The starting design was a 94-residue minibinder modelled against the endoribonuclease YbeY from Acidiferrobacter.

Target sequence: MHIDLAVACDDCAVPSRPALVRWCKAALTEAEGSVRVGLRVVAEPEAAELNGRFRGRPGPTNVLSFPYDDVSLGKTRFLGDIVICAPLVKAEAARAGCPENAHWAHLVIHGILHLQGFDHETDQDARVMEARETRILTGLGFTDPYR

Starting design: MKEYPFLLNLFESDDEELVKEFRKILKGKKSLFPEPLDITEEEIKEELKKYGLEAEEIEGAAFKQDKNLIYIIEVKLKNGKTYFILAVKKKVLQ

In silico complex, binder last:
Amino acid sequence: MHIDLAVACDDCAVPSRPALVRWCKAALTEAEGSVRVGLRVVAEPEAAELNGRFRGRPGPTNVLSFPYDDVSLGKTRFLGDIVICAPLVKAEAARAGCPENAHWAHLVIHGILHLQGFDHETDQDARVMEARETRILTGLGFTDPYR
Amino acid sequence: MKEYPFLLNLFESDDEELVKEFRKILKGKKSLFPEPLDITEEEIKEELKKYGLEAEEIEGAAFKQDKNLIYIIEVKLKNGKTYFILAVKKKVLQ
């Protein structure tokens, strides 16, 4: 598992690379082979621009996932890219009264599950994805994000 | 209006097998920039400045794999370090 980390956000608190790798690995459904993921950390202006362009919605959002559909080069599988808006993660954690790292871990795991084909378009799909998120997060020592 | 995969996440040339695959693709192509990518060398340089990186040479190629249009860009920095960018036209999820 390898994370291609790009931080395009000045003065943003970003979790350590070892923590990000640990969270991403915990969210992989298959632990085999060479797997790479792009992770971009942005500020609100870029998050809003991406959300508007790719989702047609105004304003920033906390996480965007851009799955690659079955892309590999040599032995390396490229899952896709995740974009996280660090200022929004901080604001949301403060409003919810939860640790900032717990919110980071949840959004990273959420993004990795999306890259692997999980979604939450139906109630059934949402329950499956949320149950998996909860299992991974509690296994890492975090509280259940849906309680 | 431009529709290009400008989520250009950089990765380091730390895997010799992967670098060989990228360079094989780049060697077989003319130039990425007049292709359907519709991104200029200057736009890539501007994106790289967000990370404090100054590119000296940029080479790119596009190719198809199944239903994906994949762009590979090799960036040589003025300090001699090399990065690769892989970009895929994507649907987006939240």

The binder's first strand and the loop before it lay across the target's sheet, near Asp4, Arg36, Gly38 and Asp81, while its second helix met target Arg40. Its first helix and remaining strands gathered around the target stretch from Tyr68 to Phe78, and its tail reached target His110, His114 and His120. All structures here were computed, and the effects on binding, however reasonable they look, are predictions rather than measurements.

## Step 1: positions 6, 65, 68 and 86

The binder substitutions Phe6→Glu, Gln65→Glu, Asn68→Asp and Leu86→Ala were together predicted to impair binding severely. No reliable pose emerged, so only the old contacts offered clues. Phe6 had rested on target Arg53, Gln65 and Asn68 had hydrogen-bonded to the backbone of target Ser72 and Asp69, and Leu86 had covered target Tyr68 and Phe78. Adding acids near an acidic loop while removing hydrophobic bulk may have been costly. The starting sequence remained the working design.

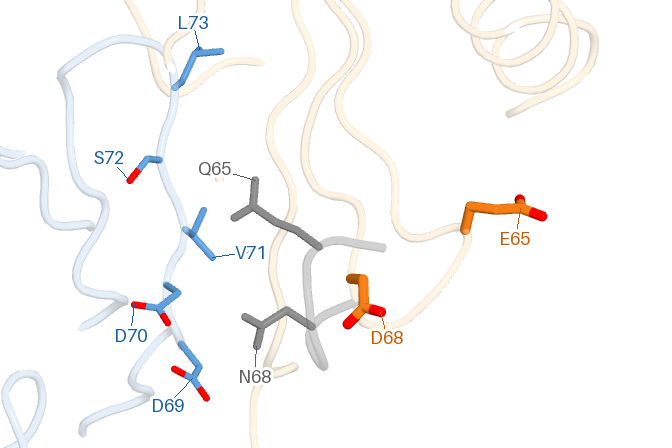
Asn68→Asp and Gln65→Glu beside target Asp69 to Leu73, with old side chains gray, new ones orange and target residues blue. The close-ups each come from a single predicted structure, whose polar contacts are dashed; a bond that most other predictions lack is treated as absent in the text.

## Step 2: positions 47, 68 and 88

With Glu47→Ser, Asn68→Tyr and Val88→Ala, the binder was predicted to bind far worse. It could not be placed with confidence, and the set was dropped. Serine could not reproduce Glu47's salt bridge to target Arg40, and alanine offered less surface than Val88 had to target Tyr68 and Val71. Tyrosine may also have crowded the spot where Asn68 had met target Asp69.

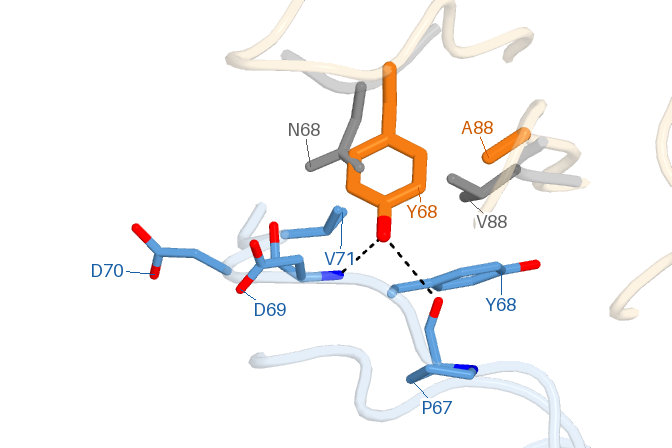
Asn68→Tyr and Val88→Ala with target Pro67 to Val71.

## Step 3: position 11

Phe11→Ile was predicted to improve binding and entered the working design. The phenylalanine had lain against target Asp4 and Arg36, whereas isoleucine only grazed these and Phe78. Elsewhere, the backbone of binder Leu8 gained a hydrogen bond to target Arg40, and binder Glu21 and Ile25 met target Leu73. A smaller, β-branched residue, well suited to a strand, perhaps let its neighbours settle closer.

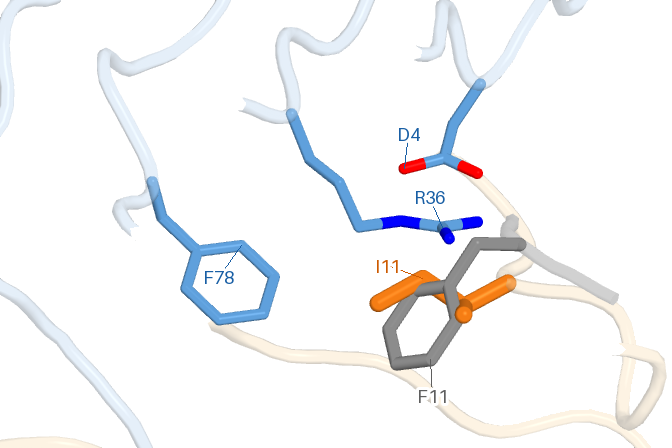
Phe11→Ile among target Asp4, Arg36 and Phe78.

## Step 4: positions 9, 66 and 93

Combining Asn9→Gln, Asp66→Lys and Leu93→Lys gave a design predicted to bind better, and all three were kept. Gln9 stayed against target Gly38, traded a hydrogen bond to Asp81 for packing, and reached the backbone of target Asp4. Lys66 replaced a like-charge encounter with target Asp70 by a salt bridge. Lys93 kept the backbone bond to target Ser65 but lost contact with Pro67. The charge reversal was an appealing explanation, though it was never tested alone.

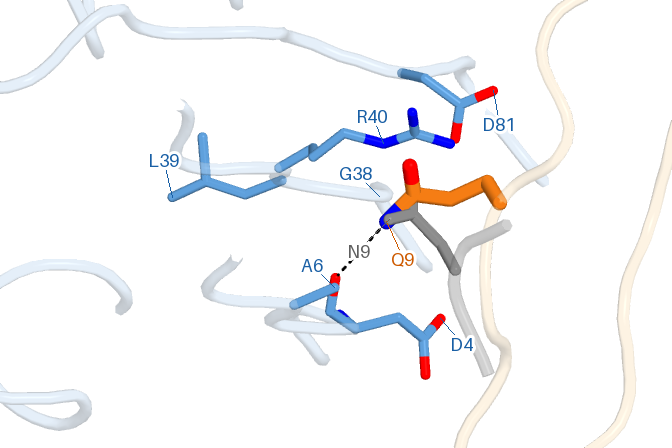
Asn9→Gln near target Asp4, Gly38 and Asp81.

## Step 5: position 14

Asp14→Gln was predicted to impair binding, so the aspartate stayed. It had formed a salt bridge with target Arg36 despite sitting near target Asp4, while glutamine made no lasting contact. Binder Asp15 took over the bridge, but binder Glu12 lost hydrogen bonds to target His2 and Asp4. The charge at 14 apparently helped hold this loop in place.

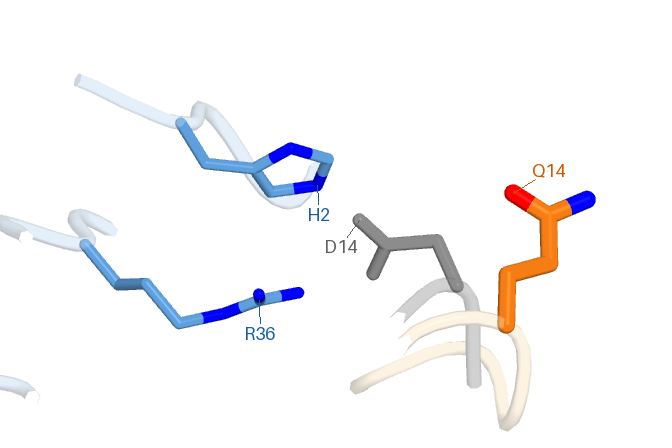
Asp14→Gln beside target His2 and Arg36.

## Step 6: position 7

After Leu7→Ala, the binder was predicted to bind much worse. Leucine had filled a patch formed by target Arg40, Leu50, Phe66, Asp81 and Val83, while alanine merely brushed Arg40. The backbone bond from binder Leu8 to that arginine also vanished. Leu7, seemingly a hydrophobic anchor for the segment, was retained.

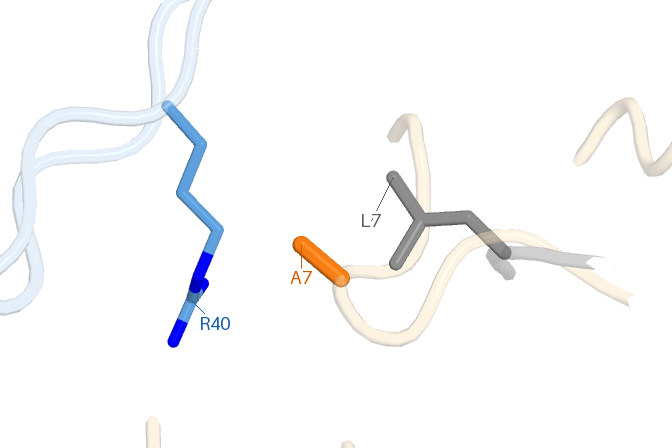
Leu7→Ala near target Arg40, with the old binder superimposed on the new pose.

## Step 7: positions 4, 51 and 86

Tyr4→Glu, Tyr51→Glu and Leu86→Asp were predicted to impair binding greatly and were discarded. The variant had no dependable pose. Tyr4 had made only glancing contacts, but Tyr51 had covered target Ala6, Val7 and Ala8 and hydrogen-bonded to Arg40. Acids were probably poor replacements both there and at Leu86, which had faced the rings of target Tyr68 and Phe78.

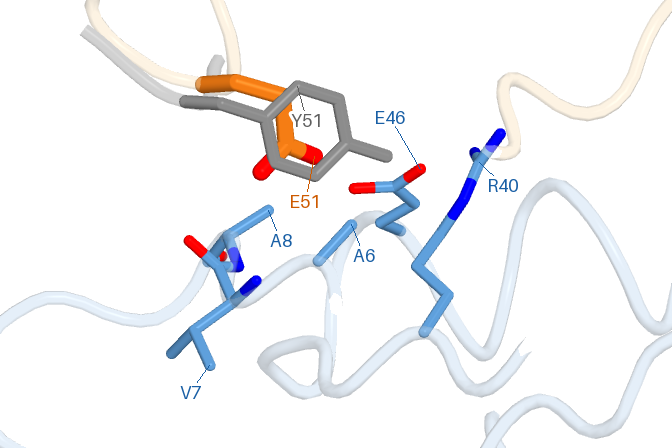
Tyr51→Glu near target Ala6 to Ala8, Arg40 and Glu46, with the variant superimposed on the earlier design's pose.

## Step 8: positions 10, 22 and 94

A variant carrying Leu10→Gln, Phe22→Leu and Gln94→His was predicted to bind far worse and was set aside. Position 10 only skimmed target Asp4 either way. Leu22 hardly reached target Leu73, which the phenylalanine had pressed against. His94 lost Gln94's contacts with target Arg55, Thr61, His110, His114 and His120. Either loss could have contributed.

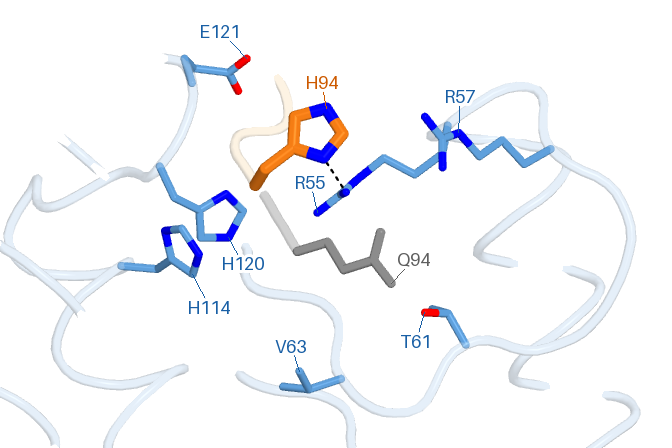
Gln94→His near target Arg55, Thr61, His114 and His120.

## Step 9: positions 3, 4, 26 and 90

Glu3→Tyr, Tyr4→Arg, Leu26→Ile and Lys90→Gln were jointly predicted to improve binding, and they joined the working design. The first three new residues had no persistent target contact, and Gln90 kept target Tyr68 but left Phe66. Binder Pro5 gained packing on target Phe54, while binder Leu7 lost it on Arg40. These small shifts did not clearly explain the gain.

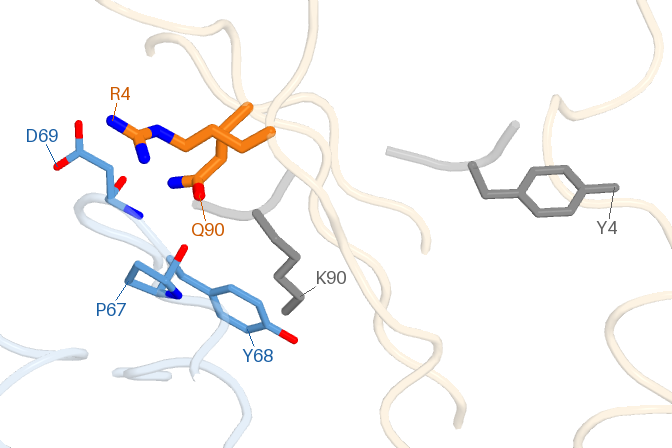
Lys90→Gln and Tyr4→Arg near target Pro67, Tyr68 and Asp69, with the old binder superimposed on the new pose.

## Step 10: positions 15, 65 and 93

Changing Asp15→Ser, Gln65→Val and Lys93→Glu left the binder predicted to bind worse, and none was kept. Asp15 had only grazed target Arg36, and Lys93 by then had no stable contact. The clearest loss was Gln65's hydrogen bond to the backbone of target Ser72, which a valine side chain cannot make. Binder Leu18 also drew away from target Phe78.

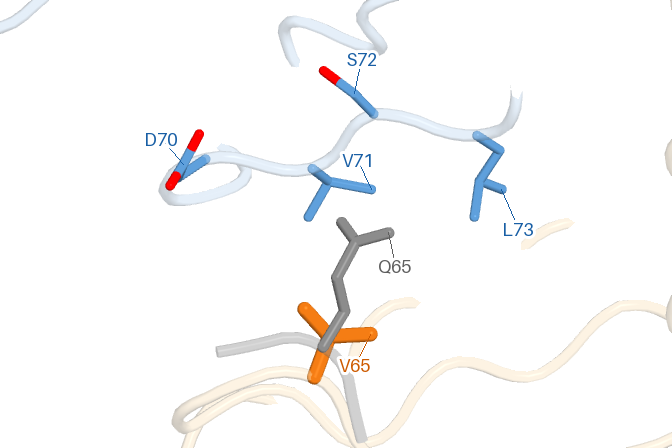
Gln65→Val beside target Asp70 to Leu73.

## Step 11: positions 8, 47, 63 and 88

Leu8→Pro, Glu47→Trp, Phe63→Lys and Val88→Arg were predicted to impair binding sharply, leaving the working design unchanged. Pro8 lost the backbone bond to target Arg40, and Trp47 lay against that arginine without the salt bridge. Lys63 still touched target Leu73, but brought a charge to a hydrophobic contact. Arg88 gave up the valine's packing on target Tyr68 and Val71. The damage may well have been shared.

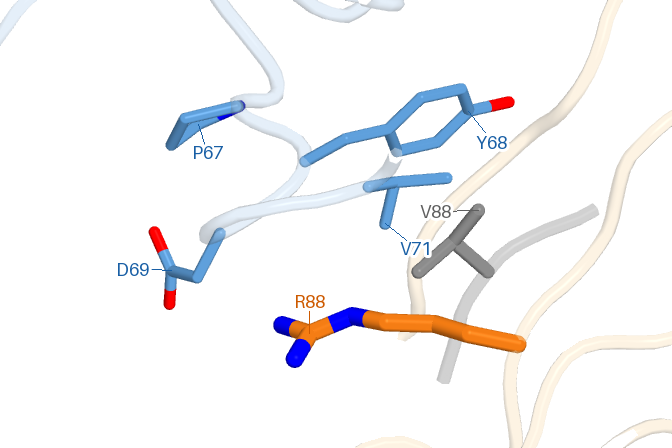
Val88→Arg near target Pro67, Tyr68, Asp69 and Val71.

## Step 12: positions 15, 63 and 86

With Asp15→Glu, Phe63→Tyr and Leu86→Lys, the design was predicted to bind about as well as before, and the set was not adopted. Glu15 formed a salt bridge with target Arg36, and Tyr63 exchanged packing on target Leu73 for a hydrogen bond to the Ser72 backbone. Lys86 preserved packing on target Tyr68 and Phe78, presumably through its long carbon chain, and paired with target Asp81. Binder Glu12's lost bonds to target His2 and Asp4 may have offset these gains.

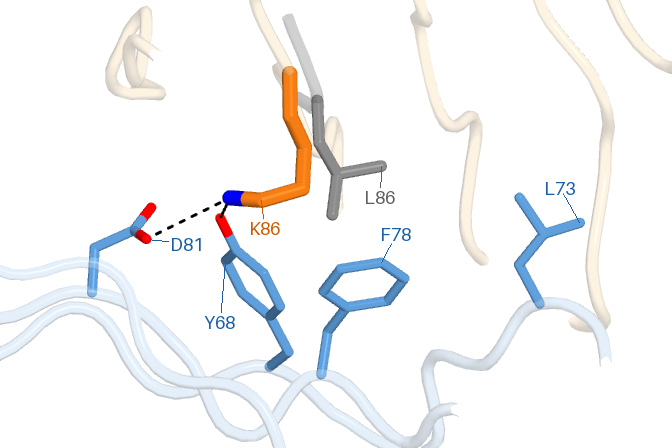
Leu86→Lys among target Tyr68, Leu73, Phe78 and Asp81.

## Step 13: positions 14, 18, 63 and 90

Asp14→Gln, Leu18→Thr, Phe63→Ser and Gln90→Met produced a variant predicted to bind much worse. Its pose was too uncertain to interpret, and it was dropped. Asp14→Gln had already been unfavorable alone. Shrinking Leu18 and Phe63 probably also thinned the hydrophobic cover over target Phe78 and Leu73, while methionine's effect at the target Tyr68 contact was unknown.

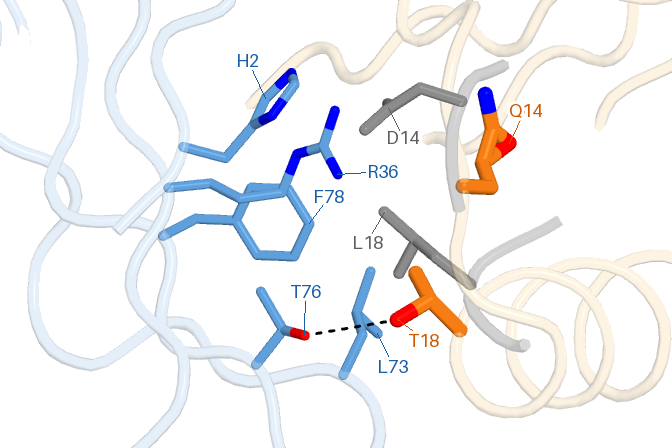
Leu18→Thr and Asp14→Gln near target His2, Arg36, Leu73 and Phe78.

## Step 14: positions 29, 37, 44 and 82

Lys29→Asn, Leu37→Glu, Ile44→Val and Thr82→Ile were predicted to improve binding and were carried forward. None made steady contact with the target before or after. Elsewhere, binder Arg4 gained a hydrogen bond to the target Pro67 backbone, Gln9 gained one to target Tyr68, and Leu10 met target Ala6, while binder Asn68 and Ile70 left target Val71. The effect was presumably indirect, perhaps through the binder's own fold.

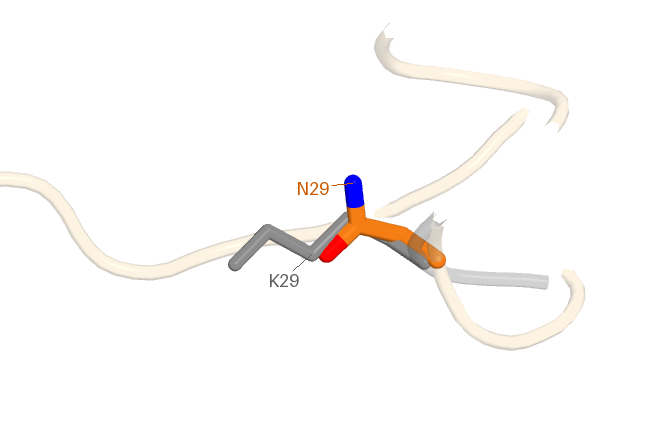
Lys29→Asn, with no target residue close enough to be drawn.

## Step 15: position 8

Leu8→Lys was predicted to bind worse and was not kept. The backbone bond to target Arg40 survived, so the position's own contact did not explain the result. However, the contacts that binder Arg4, Gln9 and Leu10 had just gained disappeared, suggesting that this side chain influenced how the surrounding segment sat.

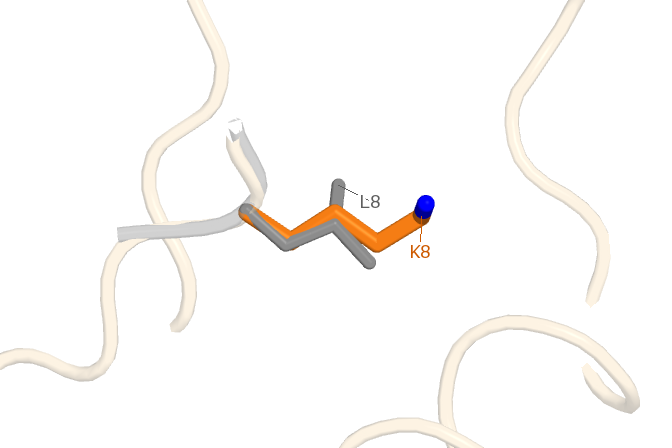
Leu8→Lys, with no target residue near enough to be shown.

## The final design

The best design came from step 14 and combined the substitutions of steps 3, 4, 9 and 14. It had a confidently modelled interface and was predicted to bind far better than the start.

Final design: MKYRPFLLQLIESDDEELVKEFRKIIKGNKSLFPEPEDITEEEVKEELKKYGLEAEEIEGAAFKQKKNLIYIIEVKLKNGKIYFILAVKQKVKQ

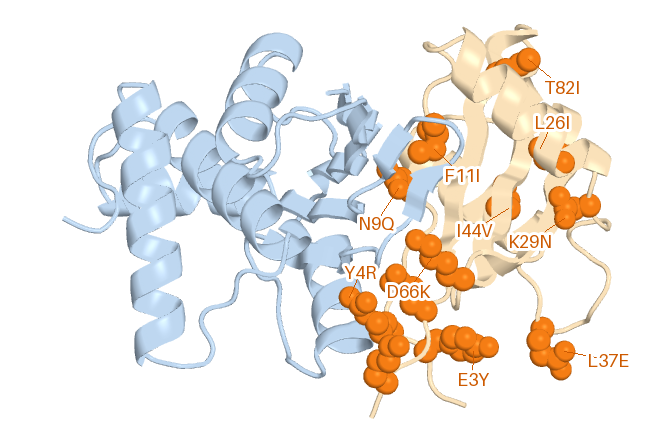
The whole final complex, with the target pale blue, the binder pale orange and side chains that differ from the start as orange spheres.

## What the predictions favored

Single substitutions gave the firmest guidance. The predictions favored leucine over alanine at binder position 7, against target Phe66 and Asp81, and leucine over lysine at 8. They preferred isoleucine to phenylalanine at 11, and an aspartate at 14 to pair with target Arg36.

Evidence from grouped substitutions was less certain. It favored keeping binder Leu18, Phe22, an aromatic residue at 63 and Val88 around target Tyr68, Val71, Leu73 and Phe78. Position 86 appeared to need a sizeable carbon chain, with lysine tolerated as well as leucine. Target Arg40 was well served by binder Glu47, Tyr51 and the Leu8 backbone. The target loop from Asp69 to Ser72 suited amides at binder positions 65, 68 and 90, with lysine at 66. The tail's original contacts were absent from the final interface, so their value remained uncertain.

Overall, the predictions argued against shrinking the hydrophobic anchors, putting acids on nonpolar patches or beside the target's acidic loop, and removing the partners of target Arg36 and Arg40.